Mutations in a nanobody directed at a plasmid stabilization protein

The binder, a nanobody, covers a surface made up of the target's N-terminal strand and the helices next to it. The target is a plasmid stabilization protein from the Parcubacteria group, possibly a single domain of it. All structures and outcomes here are computed, and none has been confirmed by experiment.

Target sequence: MRIFTTPRFEKRLHTFIKLRPDLSKMIQQRMKEIAHNPFSVNLKTHKLSGYLKDCFASKINYGHRIIFTVNGDELCFIDIGSHDEVY

Starting binder: EVQLVESGGGLVQTGGSLRLSCTASGSISDFANIGWYRQVPGTQYELVAGIFIADLTIYEDSVKGRFTISRDNAKNTLYLQMNSLKPEDTGMYYCAGRHSSYPGQSWGQGTQVTVSS

This is the structural model for those sequences.
Amino acid sequence: MRIFTTPRFEKRLHTFIKLRPDLSKMIQQRMKEIAHNPFSVNLKTHKLSGYLKDCFASKINYGHRIIFTVNGDELCFIDIGSHDEVY
Amino acid sequence: EVQLVESGGGLVQTGGSLRLSCTASGSISDFANIGWYRQVPGTQYELVAGIFIADLTIYEDSVKGRFTISRDNAKNTLYLQMNSLKPEDTGMYYCAGRHSSYPGQSWGQGTQVTVSS
């Protein structure tokens, strides 16, 4: 997969890691897994509705999500945060 | 637009080492993400190693422990140190990333790595 990030994702990831450095390794692992196969069963990826139509969410520990899009072999990370912050 | 130029590919025997270099025309410290991709013709691109915001690094499982990604901001250069090379590491290696000041992804032209038995 070719991997893209949005400015929103980049800012939110930076802020998130500063506030929760204990989650850095888990986020690394999830991003790697998503980049390898975004629809792997262990990720429990699901399609979003409403304003985030055409986006997917994958769960991180502690009630947090990574939001991304997939178009062919292009994967774009668009957002990260708690359930209330990303929805 | 930032240009990326790869070098350091070549032919090496199994168990050998190579160091790939990627030089940027803009400041490499300003990339929001930058990394190395590889492709065997007829397959999808595979992220080999990448550096993301907050120095978060990602390695593909098959290269973990053998490859090391690093950057030298003074030289505007990204490196991939590849040790204990295997024939399955053969492919075209691309440097790619997003400079924070520009929309879109920059891609290099690629450098060939060939690992013989």

Residues are numbered sequentially along each chain, not by an antibody scheme. In the starting model, the binder's framework and CDR3 loop lie against target strand residues R2 to T5. CDR2 faces helical residues from target E10 to K32, and CDR1 reaches target T5 and E10. Each step mutates the working design, the best binder so far, and is compared with it.

Step 1. In the F52→M + I53→L variant, predicted recognition of the target is far poorer than in the working design. Both positions lie in CDR2. The ring of binder F52 spans target I3, T5 and M31, linking strand to helix, whereas methionine reaches only M31. At binder position 53, leucine keeps target E10 but exchanges H14 for L13. Loss of the strand contacts is a plausible cause, though the two mutations cannot be separated. Neither is kept.

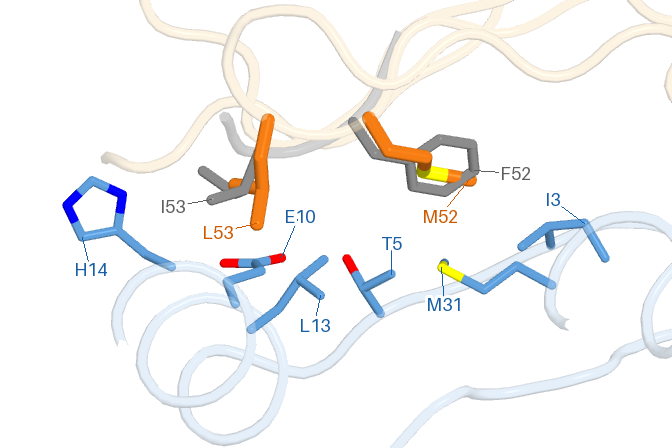
F52→M + I53→L near target I3, T5, E10, L13, H14 and M31, with old side chains in gray, new ones in orange and target residues in blue. The close-ups each come from a single predicted structure, whose polar contacts are dashed; the text goes by what most predictions agree on, which may be fewer bonds.

Step 2. The binder bearing F52→Y + A54→S is predicted to engage the target far less tightly than the working design does. Both CDR2 mutations add a hydroxyl at a largely nonpolar contact: binder F52 rests on target I3, T5 and M31, and binder A54 on target I17. Burying polar groups there may be costly, but the variant cannot be placed reliably on the target, so its contacts are unknown. It is discarded.

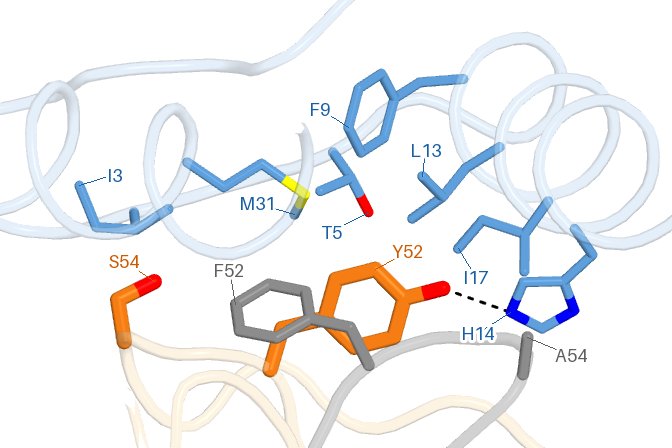
F52→Y + A54→S with target I3, T5, L13, H14, I17 and M31.

Step 3. With I53→T in place, the binder is expected to bind the target more readily. The CDR2 isoleucine lies against target E10 and H14, and threonine settles against L13 and H14 on the same helix. Threonine retains the branched shape but is smaller and carries a hydroxyl, which probably suits a site bordered by glutamate and histidine. The mutation enters the working design.

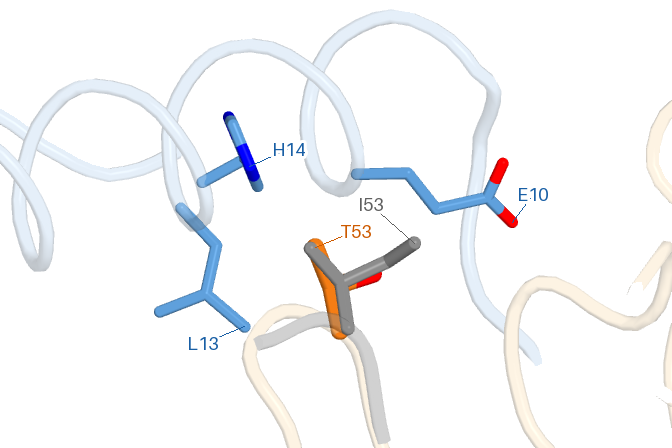
I53→T beside target E10, L13 and H14.

Step 4. Judged against the working design, T57→I + G104→R confers improved predicted binding. Binder position 57, in CDR2, hydrogen-bonds to target Q28 through its backbone both before and after. Position 104, in CDR3, makes no lasting contact as either glycine or arginine. Elsewhere, binder Y37 picks up packing against target I3, a contact also seen in the starting model. The contacts do not readily explain the gain, and neither mutation can be credited alone. Both are carried forward.

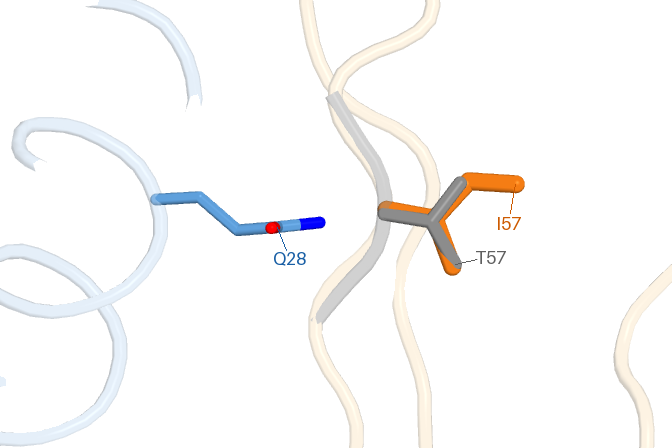
T57→I next to target Q28.

Step 5. Relative to the working design, R98→N + Y102→G gives a roughly equivalent binder in the prediction. In CDR3, binder R98 leans on target P7 and forms a salt bridge with E10. Asparagine instead hydrogen-bonds to the backbone of target I3 and meets F4. Binder Y102 has no persistent contact, and glycine only grazes target P7.

Binder N33 gains a hydrogen bond to target E10, and binder L56 reaches target I17. Meanwhile binder Y37 and F52 both lose target I3, and F52 also loses T5. These gains and losses may cancel. The pair is not adopted.

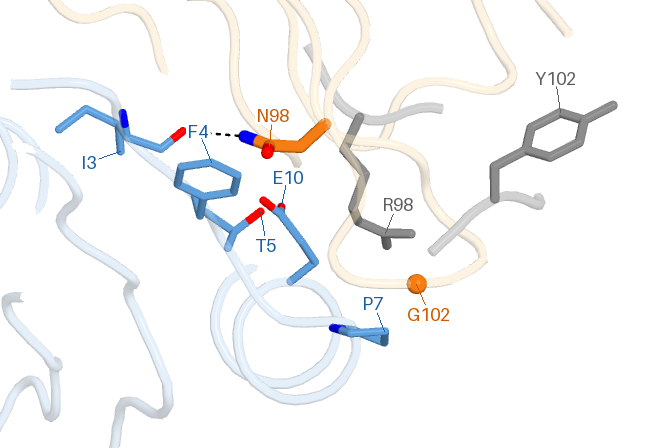
R98→N + Y102→G with target I3, F4, T5, P7 and E10.

Step 6. I58→S yields a binder predicted to grip the target far less firmly than the working design. In CDR2, binder I58 sits against target M31 and K32, whose long side chains both offer nonpolar surface. Serine makes only glancing contact with K32, although binder L56 gains target I17. A small polar side chain probably leaves this helical patch poorly covered. Isoleucine stays.

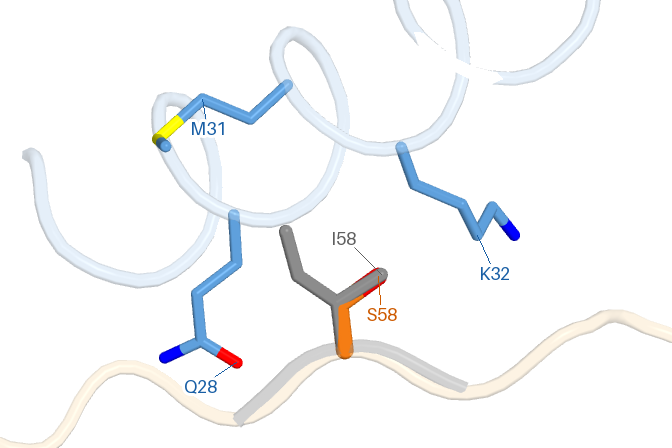
I58→S facing target Q28, M31 and K32.

Step 7. In the L56→I variant, computed recognition of the target is about equal to that of the working design. The CDR2 leucine contacts target I27 and Q28, while isoleucine contacts I17 and Q28. One hydrophobic partner replaces another with no change in side-chain size, which may explain the even result. Leucine is retained.

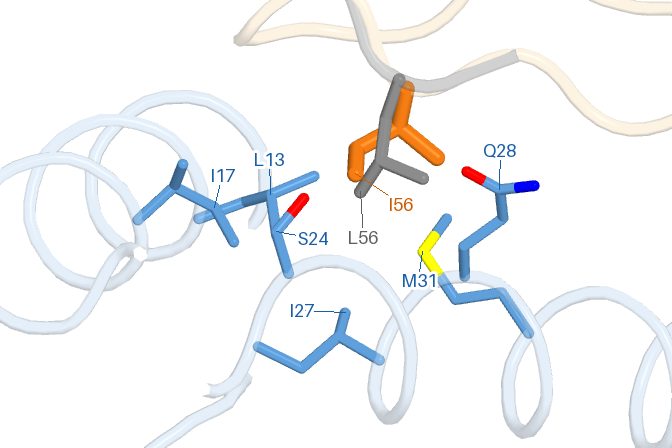
L56→I among target L13, I17, S24, I27, Q28 and M31.

Step 8. The binder bearing L56→F + Q105→D is predicted to engage the target less tightly than the working design does. At CDR2 position 56, phenylalanine adds target L13, I17, S24 and M31 to the existing I27 and Q28 contacts. In CDR3, aspartate still meets target F4 but lacks the hydrogen bond that binder Q105 makes to the backbone of target I3. Unlike glutamine, it cannot donate to a backbone carbonyl.

Binder Y37 also loses its packing on target I3, and binder K64 comes near the like-charged target K32. Either mutation could be responsible, and the wider reach of the ring does not ensure a better fit. Both are dropped.

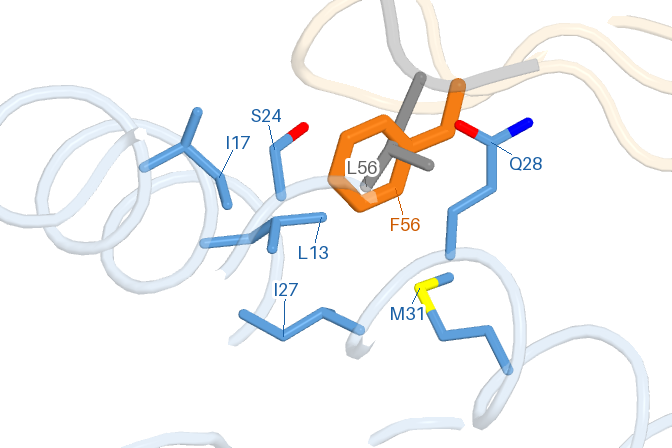
L56→F among target L13, I17, S24, I27, Q28 and M31.

Step 9. With A32→V in place, the binder is expected to bind the target less readily. This CDR1 position touches target E10 as either alanine or valine, so the contacts alone do not explain the decline. One possibility is that the extra methyl groups crowd a glutamate that also pairs with binder R98. Alanine stays.

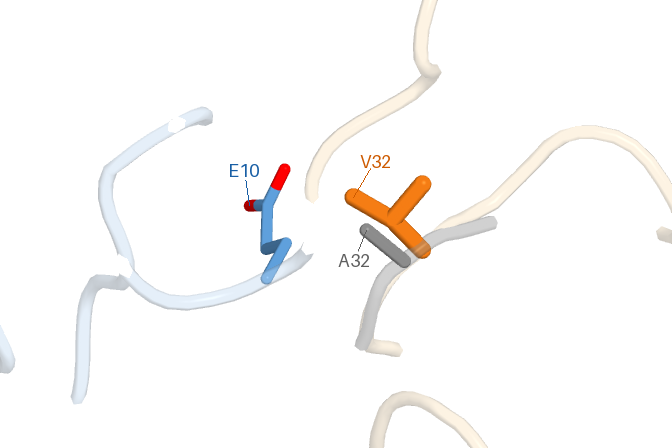
A32→V against target E10.

Step 10. Judged against the working design, Y59→S confers no appreciable change in predicted binding. Tyrosine and serine at this CDR2 position both just brush target K32. The ring therefore seems to contribute little to the interface, unlike the side chain of neighboring binder I58. The working design is unchanged.

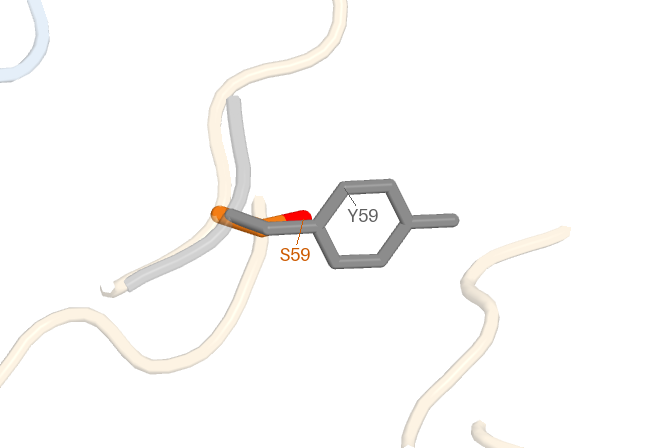
Y59→S, with no target residue close enough to be drawn.

Step 11. Relative to the working design, L56→Y + I58→V makes the nanobody a much poorer predicted binder. Tyrosine keeps target I27 and Q28, adds I17 and S24, and hydrogen-bonds to both the side chain and backbone of S24. Valine, one carbon shorter than isoleucine, keeps target K32 but loses M31. The ring may be too bulky for its site despite the new bonds, although the shorter neighbor could contribute. The pair is rejected.

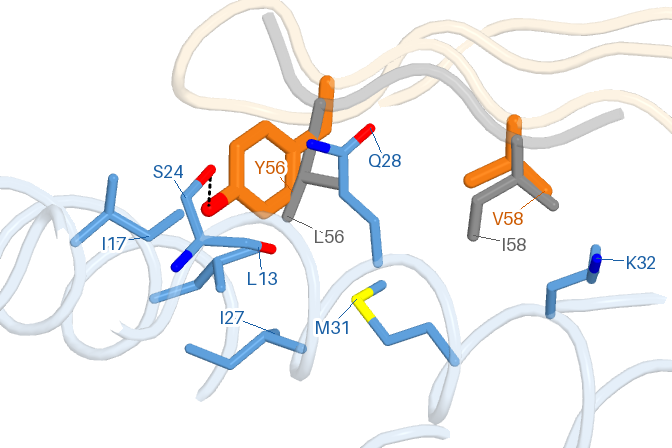
L56→Y + I58→V with target I17, S24, I27, Q28, M31 and K32.

Step 12. F52→Y yields a binder predicted to grip the target less firmly than the working design. Tyrosine meets the same target residues as phenylalanine, namely I3, T5 and M31. The cost presumably comes from fitting a hydroxyl into a mostly nonpolar site. The loss is smaller than in step 2, suggesting that A54→S added to the penalty there. Phenylalanine is retained.

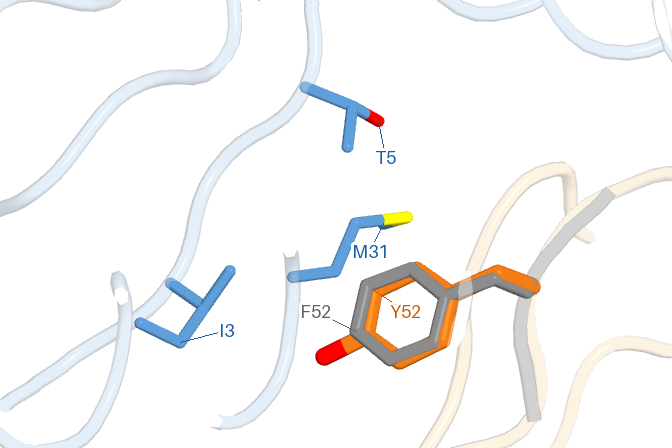
F52→Y against target I3, T5 and M31.

Step 13. In the F52→G variant, predicted recognition of the target is far poorer than in the working design. Glycine removes the whole side chain that covers target I3, T5 and M31, and no dependable binding arrangement emerges. An empty site, perhaps with a looser CDR2, is the likely cause. This single mutation marks binder F52 as a probable anchor, and it is not kept.

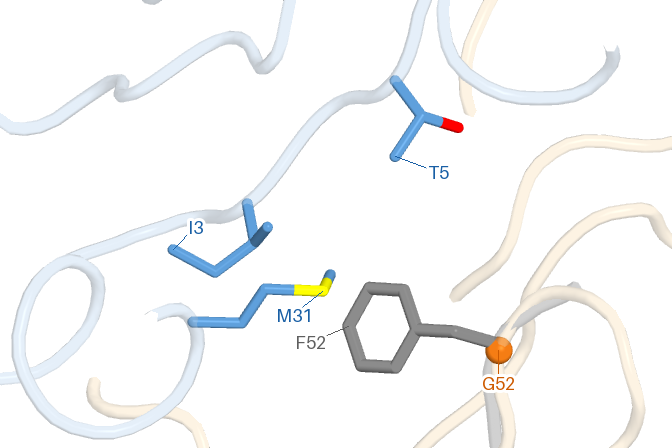
F52→G laid onto the working design's pose, with target I3, T5 and M31.

Step 14. The binder bearing F52→I + R98→V is predicted to engage the target far less tightly than the working design does. The mutations replace the ring over target I3, T5 and M31 and the arginine that contacts target P7 and E10. The variant's position on the target is uncertain, so no new contacts can be assigned. Isoleucine may lack the reach of the ring, and valine cannot form a salt bridge, but their shares are unresolved. Neither is adopted.

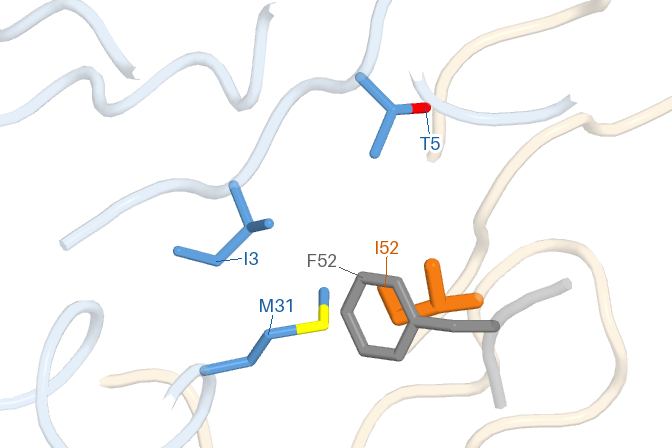
F52→I with target I3, T5 and M31.

Step 15. With A54→F + R98→N in place, the binder is expected to bind the target less readily. Binder A54 now nestles against target H14 and I17, whereas phenylalanine keeps only H14. Asparagine meets target F4 and gives up P7 and the E10 salt bridge. Binder Y37 loses its packing on target I3, and binder I57 its backbone bond to target Q28. Since R98→N was tolerated in step 5, the ring may be displacing CDR2, though neither variant isolates a mutation. Both are dropped.

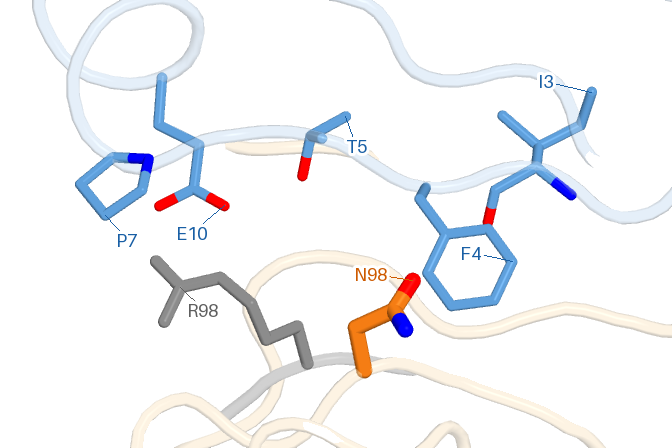
R98→N with target I3, F4, T5, P7 and E10.

Step 16. Judged against the working design, F52→V + T53→N confers greatly diminished predicted binding. Valine retains only target M31, as methionine did in step 1. Asparagine hydrogen-bonds to the backbone of target E10, replacing the packing of binder T53 on target E10 and H14. Contact with target I17 passes from binder A54 to L56. The result fits a need for the ring at binder position 52, though asparagine may share the cost. The pair is discarded.

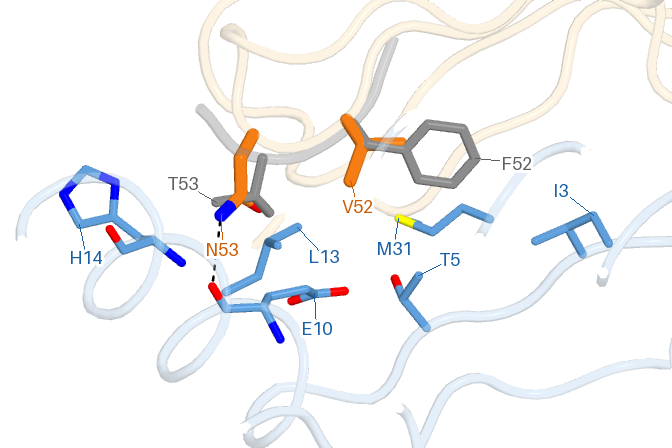
F52→V + T53→N with target I3, T5, E10, L13, H14 and M31.

Step 17. Relative to the working design, F52→Y + I58→R makes the nanobody a much poorer predicted binder. Both original side chains contact target M31, and the variant has no reliable placement. Tyrosine alone was less damaging in step 12, so arginine probably adds a penalty. It would replace nonpolar packing with a positive charge beside target K32. Neither mutation is kept.

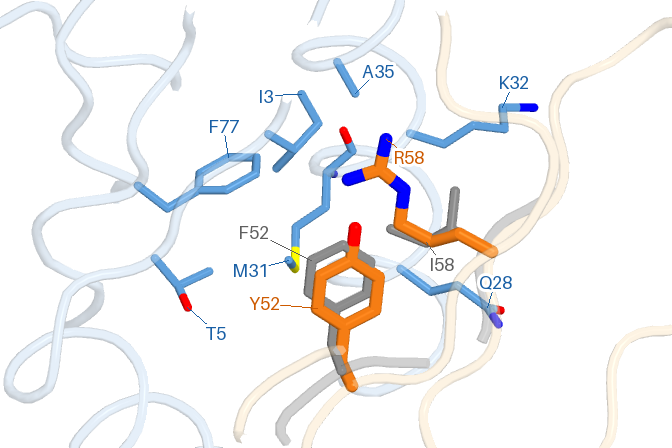
F52→Y + I58→R laid onto the working design's pose, with target I3, T5, Q28, M31 and K32.

Step 18. T53→Y + I58→Q yields a binder predicted to grip the target far less firmly than the working design. A large ring replaces the threonine at target E10 and H14, and a polar amide replaces the isoleucine at target M31 and K32. The modelled complex is too uncertain to show new contacts. Crowding at the first site and lost hydrophobic packing at the second are both plausible. The variant is set aside.

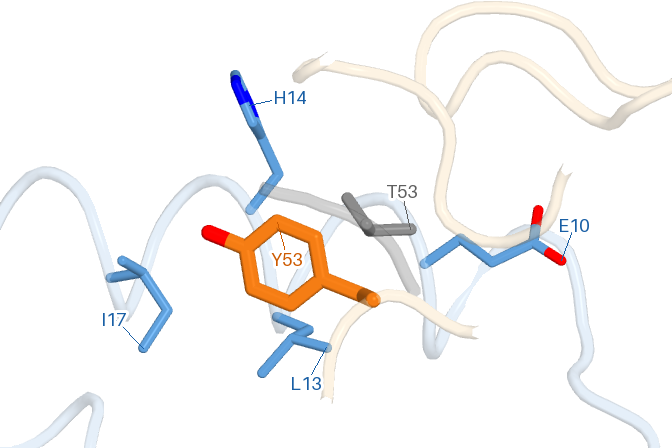
T53→Y near target E10, L13, H14 and I17.

Step 19. In the T53→S + I58→V variant, computed recognition of the target is about equal to that of the working design. Serine contacts target E10, L13 and H14 and hydrogen-bonds to the E10 backbone. Valine keeps target K32 but loses M31, and binder L56 gains target S24. Either both mutations are mild or serine offsets valine. Tolerance of valine here points toward L56→Y as the larger problem in step 11. The working design stands.

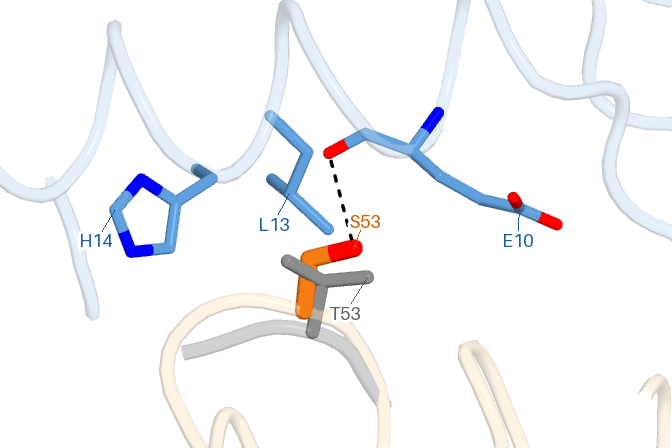
T53→S beside target E10, L13 and H14.

The best design overall carries I53→T + T57→I + G104→R. It is predicted to bind far better than the starting nanobody, and its interface is modelled with confidence.

Final binder: EVQLVESGGGLVQTGGSLRLSCTASGSISDFANIGWYRQVPGTQYELVAGIFTADLIIYEDSVKGRFTISRDNAKNTLYLQMNSLKPEDTGMYYCAGRHSSYPRQSWGQGTQVTVSS

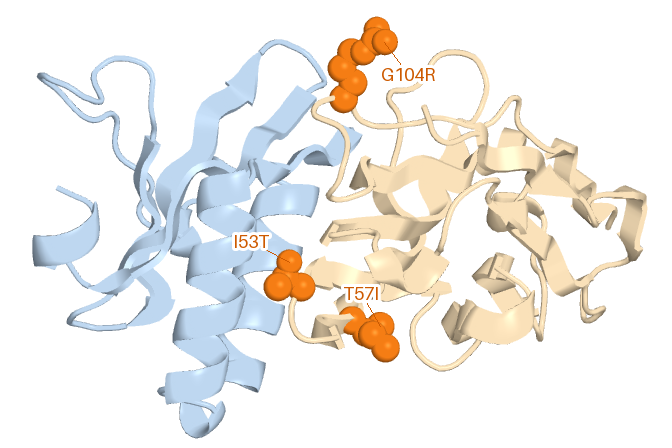
The whole final complex, with the target in pale blue, the binder in pale orange and side chains that differ from the start as orange spheres.

For this target, the predictions favor a binder that holds the N-terminal strand and the adjoining helices together. The clearest requirements are phenylalanine at binder position 52, spanning target I3, T5 and M31, and a branched nonpolar residue at 58, over target M31 and K32. Isoleucine serves at 58, and valine is tolerated alongside serine at 53. Position 53 favors a small hydroxyl-bearing side chain near target E10 and H14. Leucine or isoleucine suits 56, and alanine remains the preferred choice at 32 and 54. Binder I57 and R104 help as a pair, for reasons that are unclear, while the ring at 59 appears dispensable.

Binder Y37 and Q105 hydrogen-bond to the target strand's backbone, binder N33 to target T5, and binder Y45 to the backbone of target M1. Binder D61 and R98 form salt bridges with target K32 and E10, respectively. None of these positions is tested alone, and the R98 bridge can be lost without a net predicted cost in one combination.

The predictions argue against replacing binder F52, even with tyrosine, against polar or positively charged residues at 58, and against enlarging 32 to valine. They also disfavor rings at 53, 54 and 56, although those appear only in double mutants. Side chains matched to their site in size and polarity are favored over those that merely touch more of the target.